# Minibinder mutants against a rubrerythrin diiron-binding domain-containing protein

The target is a rubrerythrin diiron-binding domain-containing protein from Eubacteriales.

Target sequence: MDNNHQIIITKRDRLLRAWENSMELVRDFQNYAQETQDDNNISKVFADYAKEEGTHASKFRELLHECQDKIIGQPYTTEL

Starting binder: SKELEEKIFKIMLEAFEKLEKGEYSQSEAREVGADLAFQLFEKFGLSLEQLVQLIAAQINAVDEFKASGGKISPKEQAKRLAKKFMKIMNQ

Backbone model:
């Protein structure tokens, strides 16, 4: 029998998934805003919602970094 | 500036090279680009509109690179993305 995995989903995993999904929506909504410029009302909704998702992604990244600081290691966040 | 563009280029070049070699998944390469976008947003006080454009640009660049099946070199894509980042930041 295969007892190889009990999948444990940590707070970090949930935050990482939320951050990634938010970024995907930012990308999609930005693209949709450009693709619907023939209808200014629709295009503006997508552009505004892309910004909203940007704020969600920003907060999830902040929380994700707090979890990573307590564990160890750092992604390749090369100094600027 | 040219120094900033070159630094962006080098960071993304490494990410695209690792993606090409299979050392990074597509998701890991997107994480590098996303974190870079947020660092720029925070460091230079960019607008939310600029942040959105940076995030979208780097995700599109990573996805296009992967879908190209080797037809776009890491150097070409990193150069293209760095120029696009600079354009977004200077708008």
């Amino acid at each position: 029998m295969d007892n190889n995995h009990q999948i444990i989903i940590t707070k970090r995993d949930r935050l990482l998934r939320a951050w990634e999904n938010s970024m995907e929506l930012v990308r999609d909504f930005q693209n949709y805003a450009q693709e619907t410029q023939d209808d200014n009302n629709i295009s503006k909704v997508f552009a505004d919602y892309a910004k909203e998702e940007g704020t969600h992604a920003s907060k999830f990244r902040e929380l994700l970094h707090e979890c990573q600081d307590k564990i160890i290691g750092q992604p390749y966040t090369t100094e600027l | 500036s040219k120094e900033l563009e070159e630094k962006i280029f080098k960071i993304m070049l490494e990410a695209f090279e690792k993606l090409e070699k299979g050392e990074y998944s597509q998701s890991e390469a997107r994480e590098v680009g996303a974190d870079l976008a947020f660092q720029l947003f925070e460091k230079f006080g960019l607008s939310l509109e600029q942040l959105v454009q940076l995030i979208a640009a780097q995700i599109n660049a990573v996805d296009e690179f992967k879908a190209s099946g080797g037809k776009i070199s890491p150097k070409e894509q990193a150069k293209r993305l760095a120029k696009k980042f600079m354009k977004i930041m200077n708008q």

All structures and mutational effects described here come from computation, not from experiment.

## Around target Met23 and Glu24

The starting binder is the first template, the best design so far against which each mutant is judged. I55R changes binder Ile55, which rests on target Met23 and Val26 from helix 3. The mutation is predicted to diminish binding greatly. No reliable model of the complex emerges, probably because a long, charged side chain does not suit this nonpolar patch.

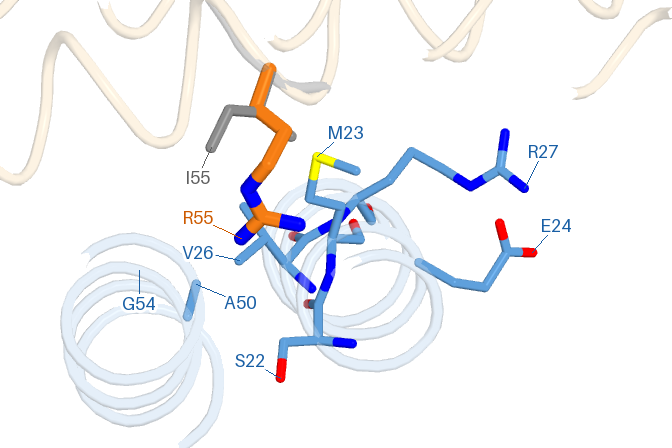
I55R is laid onto the template's pose near target Met23 and Val26, with the old side chain gray, the new one orange and target residues blue. Each close-up shows one of several predicted models, with close polar atoms joined by dashes; the description keeps to bonds found in a majority of the models.

R30K alters binder Arg30 in helix 2, which forms a salt bridge with target Glu24 close to the like-charged target Arg27. Computed binding goes up, and this mutant becomes the template. Lys30 keeps both relationships, while binder Ile59 gains contact with target Glu24 and binder Ser27 loses its hydrogen bond to target Glu20. These shifts do not clearly explain the gain.

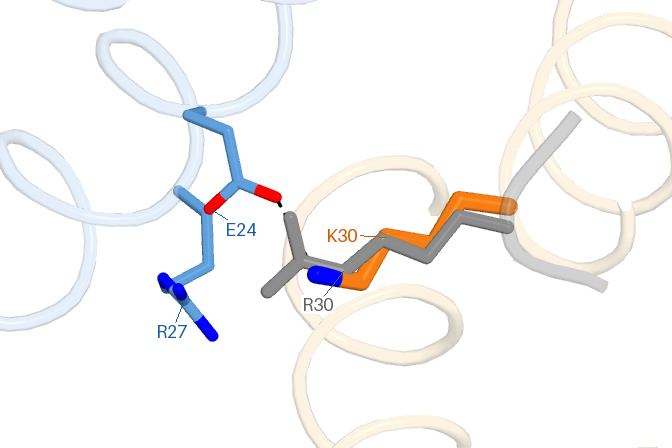
R30K is shown beside target Glu24 and Arg27.

## Target Trp19 and the stretch from Lys51 to Arg61

F38M replaces binder Phe38, whose ring extends from helix 2 onto target Ala57, Ser58 and Arg61. It is expected to reduce affinity. Met38 reaches the same residues and target Trp19, but binder Asn60 loses its hydrogen bond to target Asn31. A flexible chain may cover this surface less well than a rigid ring.

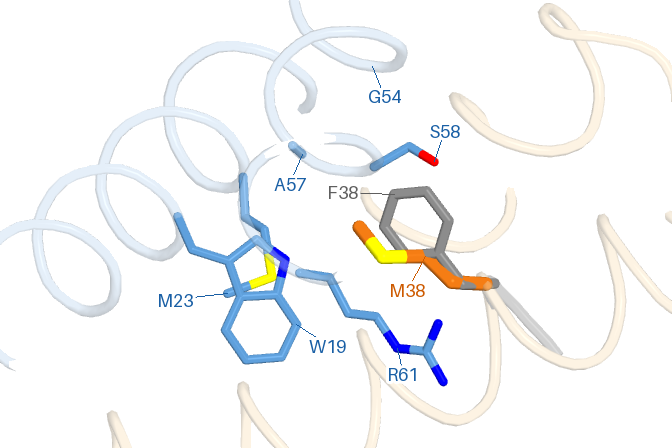
F38M is shown among target Trp19, Ala57, Ser58 and Arg61.

In E49Y, the residue changed is binder Glu49 of helix 3, which lies against target Lys51. The mutation is computed to be unfavorable. Tyr49 only grazes target Gln30, Gln34 and Lys51, so it seems to give up a negative charge beside a lysine for little packing in return.

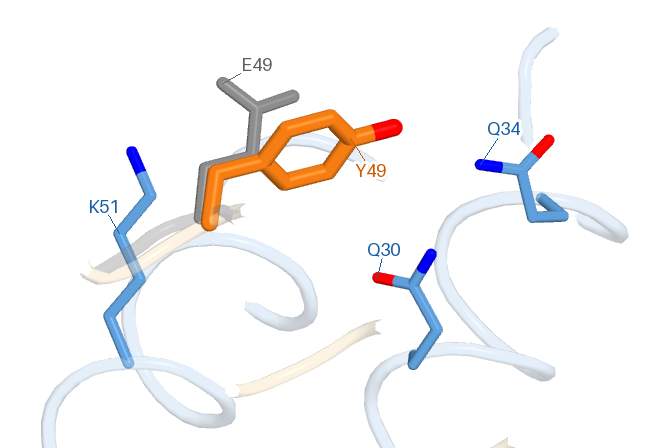
E49Y appears with target Gln30, Gln34 and Lys51.

E31R+L48M involves both helices 2 and 3. Binder Glu31 touches target Trp19 and Tyr76 near the like-charged Glu20, and binder Leu48 meets target Lys51 and Thr55. The pair is predicted to stabilize the complex and is carried forward. Arg31 forms a salt bridge with target Glu20 and lies along Leu16 and Trp19, while Met48 adds target Gly54 to its contacts. Turning repulsion into attraction is a plausible cause, though neither mutation is tested alone.

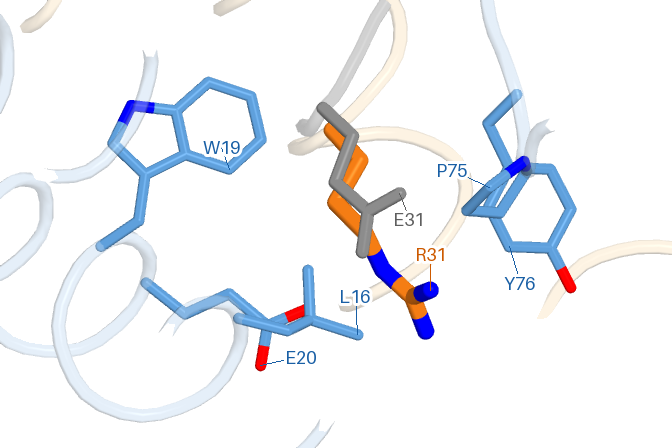
E31R is drawn with target Leu16, Trp19, Glu20 and Tyr76.

## The target helix from Trp19 to Gln30

A34I+A56N enlarges two binder alanines: Ala34 in helix 2, against target Trp19 and Met23, and Ala56 in helix 3, against target Arg27 and Gln30. Computed binding goes down sharply. The binder can no longer be placed with confidence. Crowding is a likely cause, but either position could be responsible.

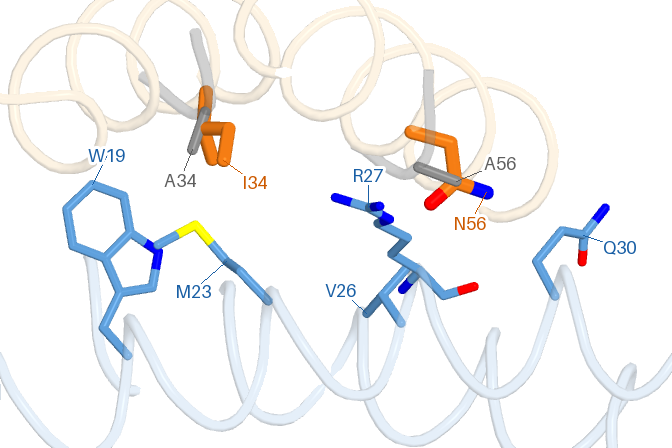
A34I+A56N is shown with target Trp19, Met23, Arg27 and Gln30.

I59E puts an acid in place of binder Ile59, which contacts target Met23, Glu24 and Arg27 from helix 3. It is predicted to destabilize the complex severely. Glu59 makes a salt bridge with target Arg27 but leaves the other two residues, and binder Lys30 loses its bridge to target Glu24. The new charge pair apparently cannot repay the lost packing and the broken bridge.

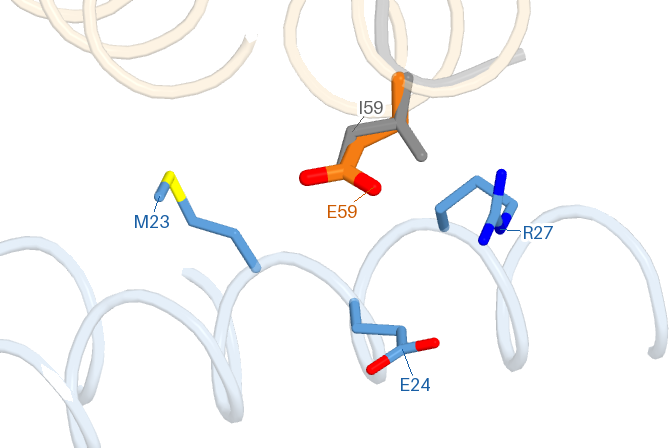
I59E appears beside target Met23, Glu24 and Arg27.

I55E+A56I changes adjacent binder residues, Ile55 on target Met23 and Val26, and Ala56 on target Arg27 and Gln30. The combination is computed to be highly unfavorable. It yields no trustworthy bound arrangement, which could reflect a buried charge at position 55, extra bulk at 56, or both.

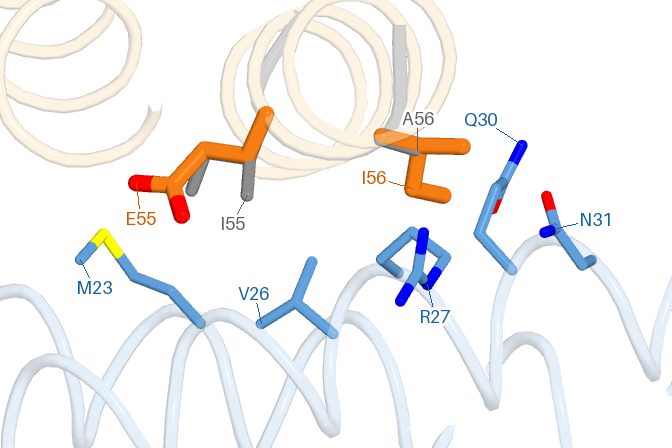
I55E+A56I is overlaid on the template's pose near target Met23, Val26, Arg27 and Gln30.

A56W+D63E again changes binder Ala56, now together with Asp63 of helix 3, which pairs with target Arg27 close to the acidic target Glu24. This mutant is expected to reduce affinity greatly, and its bound position is uncertain. Since D63E keeps the charge, the bulky tryptophan is the likelier cause, although the two effects are not separated.

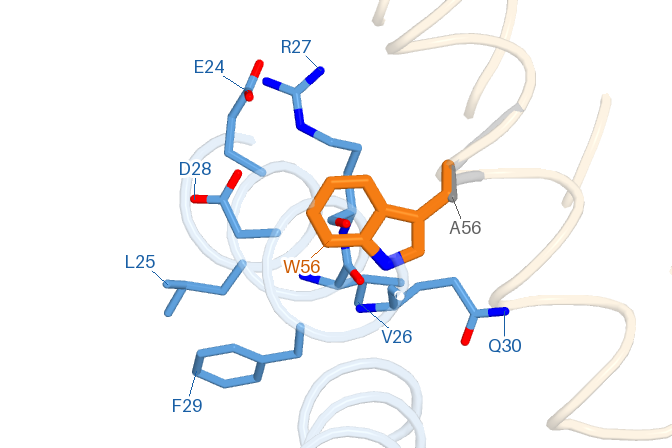
A56W is overlaid on the template's pose near target Val26, Arg27 and Gln30.

K30R returns arginine to the place of binder Lys30, which bridges to target Glu24 near target Arg27. Computed binding is essentially unchanged, and the template keeps lysine. Arg30 holds the same bridge, binder Ile59 loses contact with target Glu24, and binder Asp35 gains a hydrogen bond to target His65. Lysine's earlier advantage may depend on its surroundings, which now include binder Arg31 and Met48.

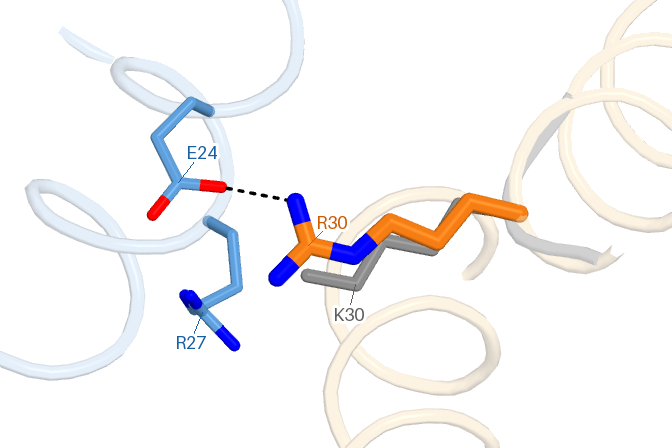
K30R is drawn next to target Glu24 and Arg27.

## The target's C-terminal loop and the Met23 to Arg27 patch

Q39S shortens binder Gln39 in helix 2, which hydrogen-bonds to the backbone of target Thr78 and Leu80 and also leans on Leu80. The mutation is computed to be neutral and is not kept. Ser39 bonds to the backbone of target Tyr76, a residue that binder Ile11 and Val32 now touch as well. The loop seems able to exchange one set of contacts for another.

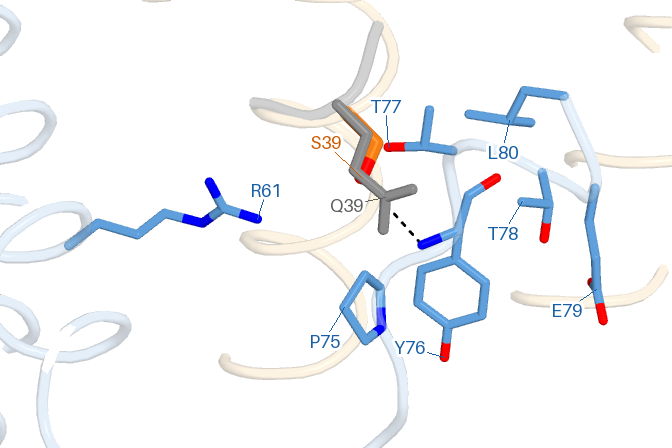
Q39S is shown with the target loop from Pro75 to Leu80.

I55V trims one carbon from binder Ile55 where it meets target Met23 and Val26. Predicted affinity stays about the same, so isoleucine remains. Val55 touches both residues, suggesting that a branched, nonpolar side chain matters more here than its exact length.

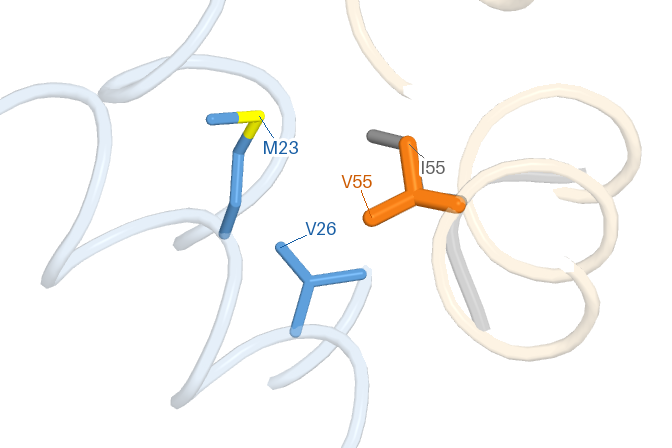
I55V appears against target Met23 and Val26.

L36A+D63K shortens binder Leu36, a helix 2 contact for target Leu80, and reverses the charge of binder Asp63, the partner of target Arg27. Together they are predicted to diminish binding. Ala36 scarcely reaches target Leu80, and Lys63 bridges to target Glu24 but sits near the positive Arg27. Lost packing and new repulsion may each contribute.

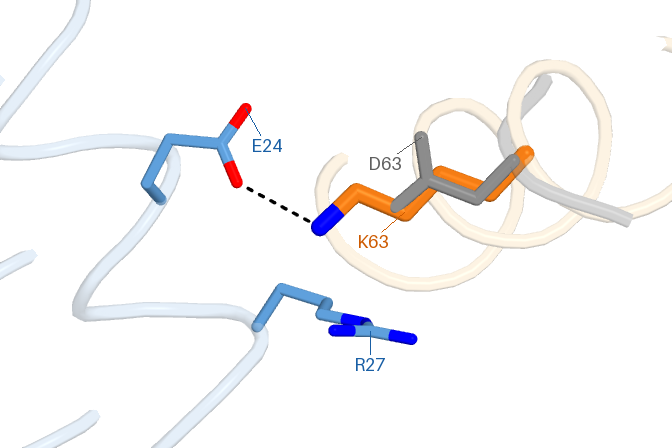
D63K is shown with target Glu24 and Arg27.

## Across the target's two helices

M48Y+N60Y changes two helix 3 residues. Binder Met48 lies on target Lys51, Gly54 and Thr55, and binder Asn60 hydrogen-bonds to target Arg27 and Asn31. Computed binding goes down steeply. Tyr48 no longer touches target Gly54, and Tyr60 stays against target Arg27 but makes neither hydrogen bond. Either ring may fit poorly, and their shares of the loss are unknown.

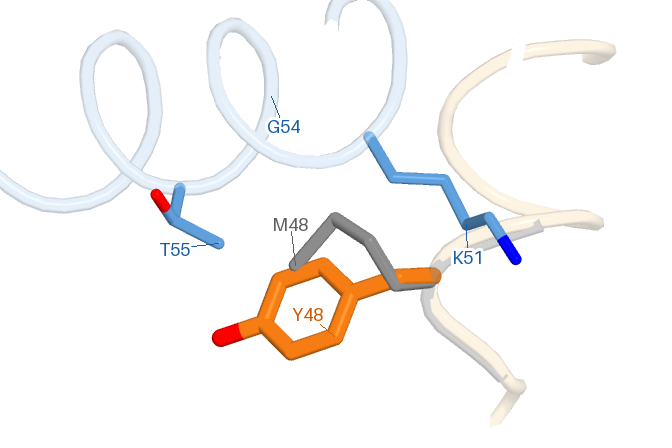
M48Y is drawn with target Lys51, Gly54 and Thr55.

A34Y swaps the methyl group of binder Ala34, facing target Trp19 and Met23, for an aromatic side chain. It is predicted to destabilize the complex greatly. Tyr34 keeps both contacts and adds target Glu20, but binder Met48 parts from target Thr55 and binder Asn60 loses its bond to target Asn31. The ring may act as a wedge that shifts the rest of the interface.

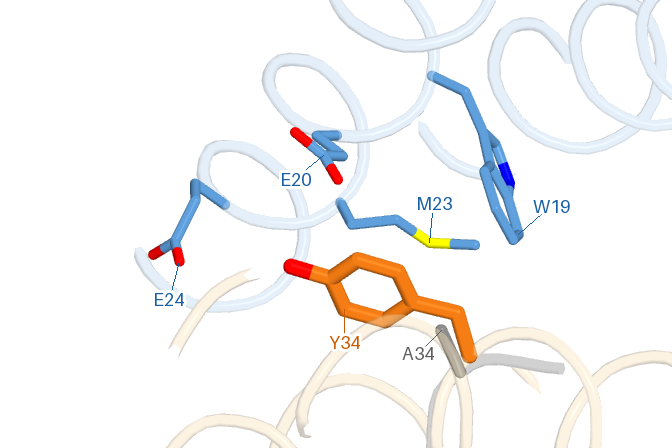
A34Y is shown among target Trp19, Glu20 and Met23.

A34G removes the same methyl group from its place against target Trp19 and Met23. The mutation is expected to enhance affinity and joins the template. Gly34 makes little contact itself, and binder Phe38 now reaches target Met23, while binder Met48 leaves target Thr55. Both shifts also occur with Tyr34, so they cannot alone explain the gain. More likely, the helices fit together best with minimal bulk at this position.

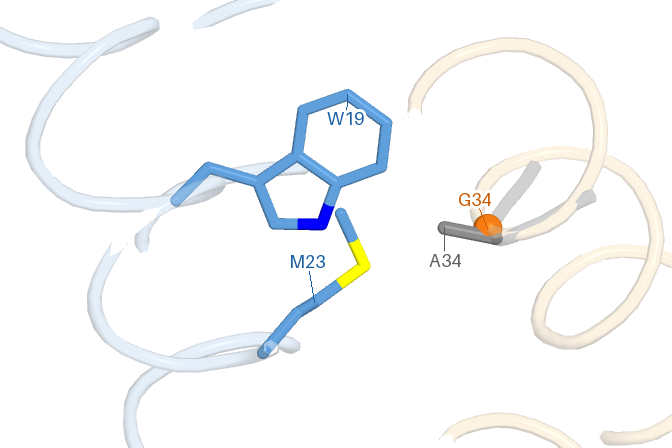
A34G appears beside target Trp19 and Met23.

## The whole interface

The best design carries R30K+E31R+A34G+L48M, a combination predicted to boost binding greatly over the starting binder.

Final binder: SKELEEKIFKIMLEAFEKLEKGEYSQSEAKRVGGDLAFQLFEKFGLSMEQLVQLIAAQINAVDEFKASGGKISPKEQAKRLAKKFMKIMNQ

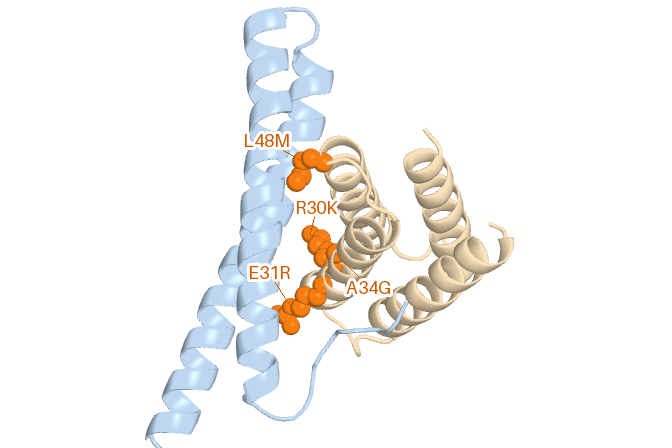
The final complex is shown with the target pale blue, the binder pale orange and the side chains that differ from the start as orange spheres.

The predictions favor a close-fitting, nonpolar center over target Trp19, Met23 and Val26. On the binder, that means glycine at 34, phenylalanine over methionine at 38, isoleucine or valine at 55, and isoleucine at 59. Binder Met48 and Val52 extend the packing toward target Lys51, where Glu49 is preferred to tyrosine. Alanine is the safest choice at 56, although larger residues there are tested only alongside other mutations.

Around this center, the favored design matches the target's charges. Binder Lys30, for which arginine can serve, pairs with target Glu24, binder Arg31 with target Glu20, binder Asp63 with target Arg27, and binder Asp35 and Glu42 with target Arg61. Binder Asn60 hydrogen-bonds to target Arg27 and Asn31. At the target's C-terminal loop, binder Leu36 and Leu40 cover target Leu80, and binder position 39 accepts glutamine or serine.

The predictions argue most strongly against charge at binder positions 55 and 59 and bulk at 34, even when the new side chain brings a salt bridge or an extra contact.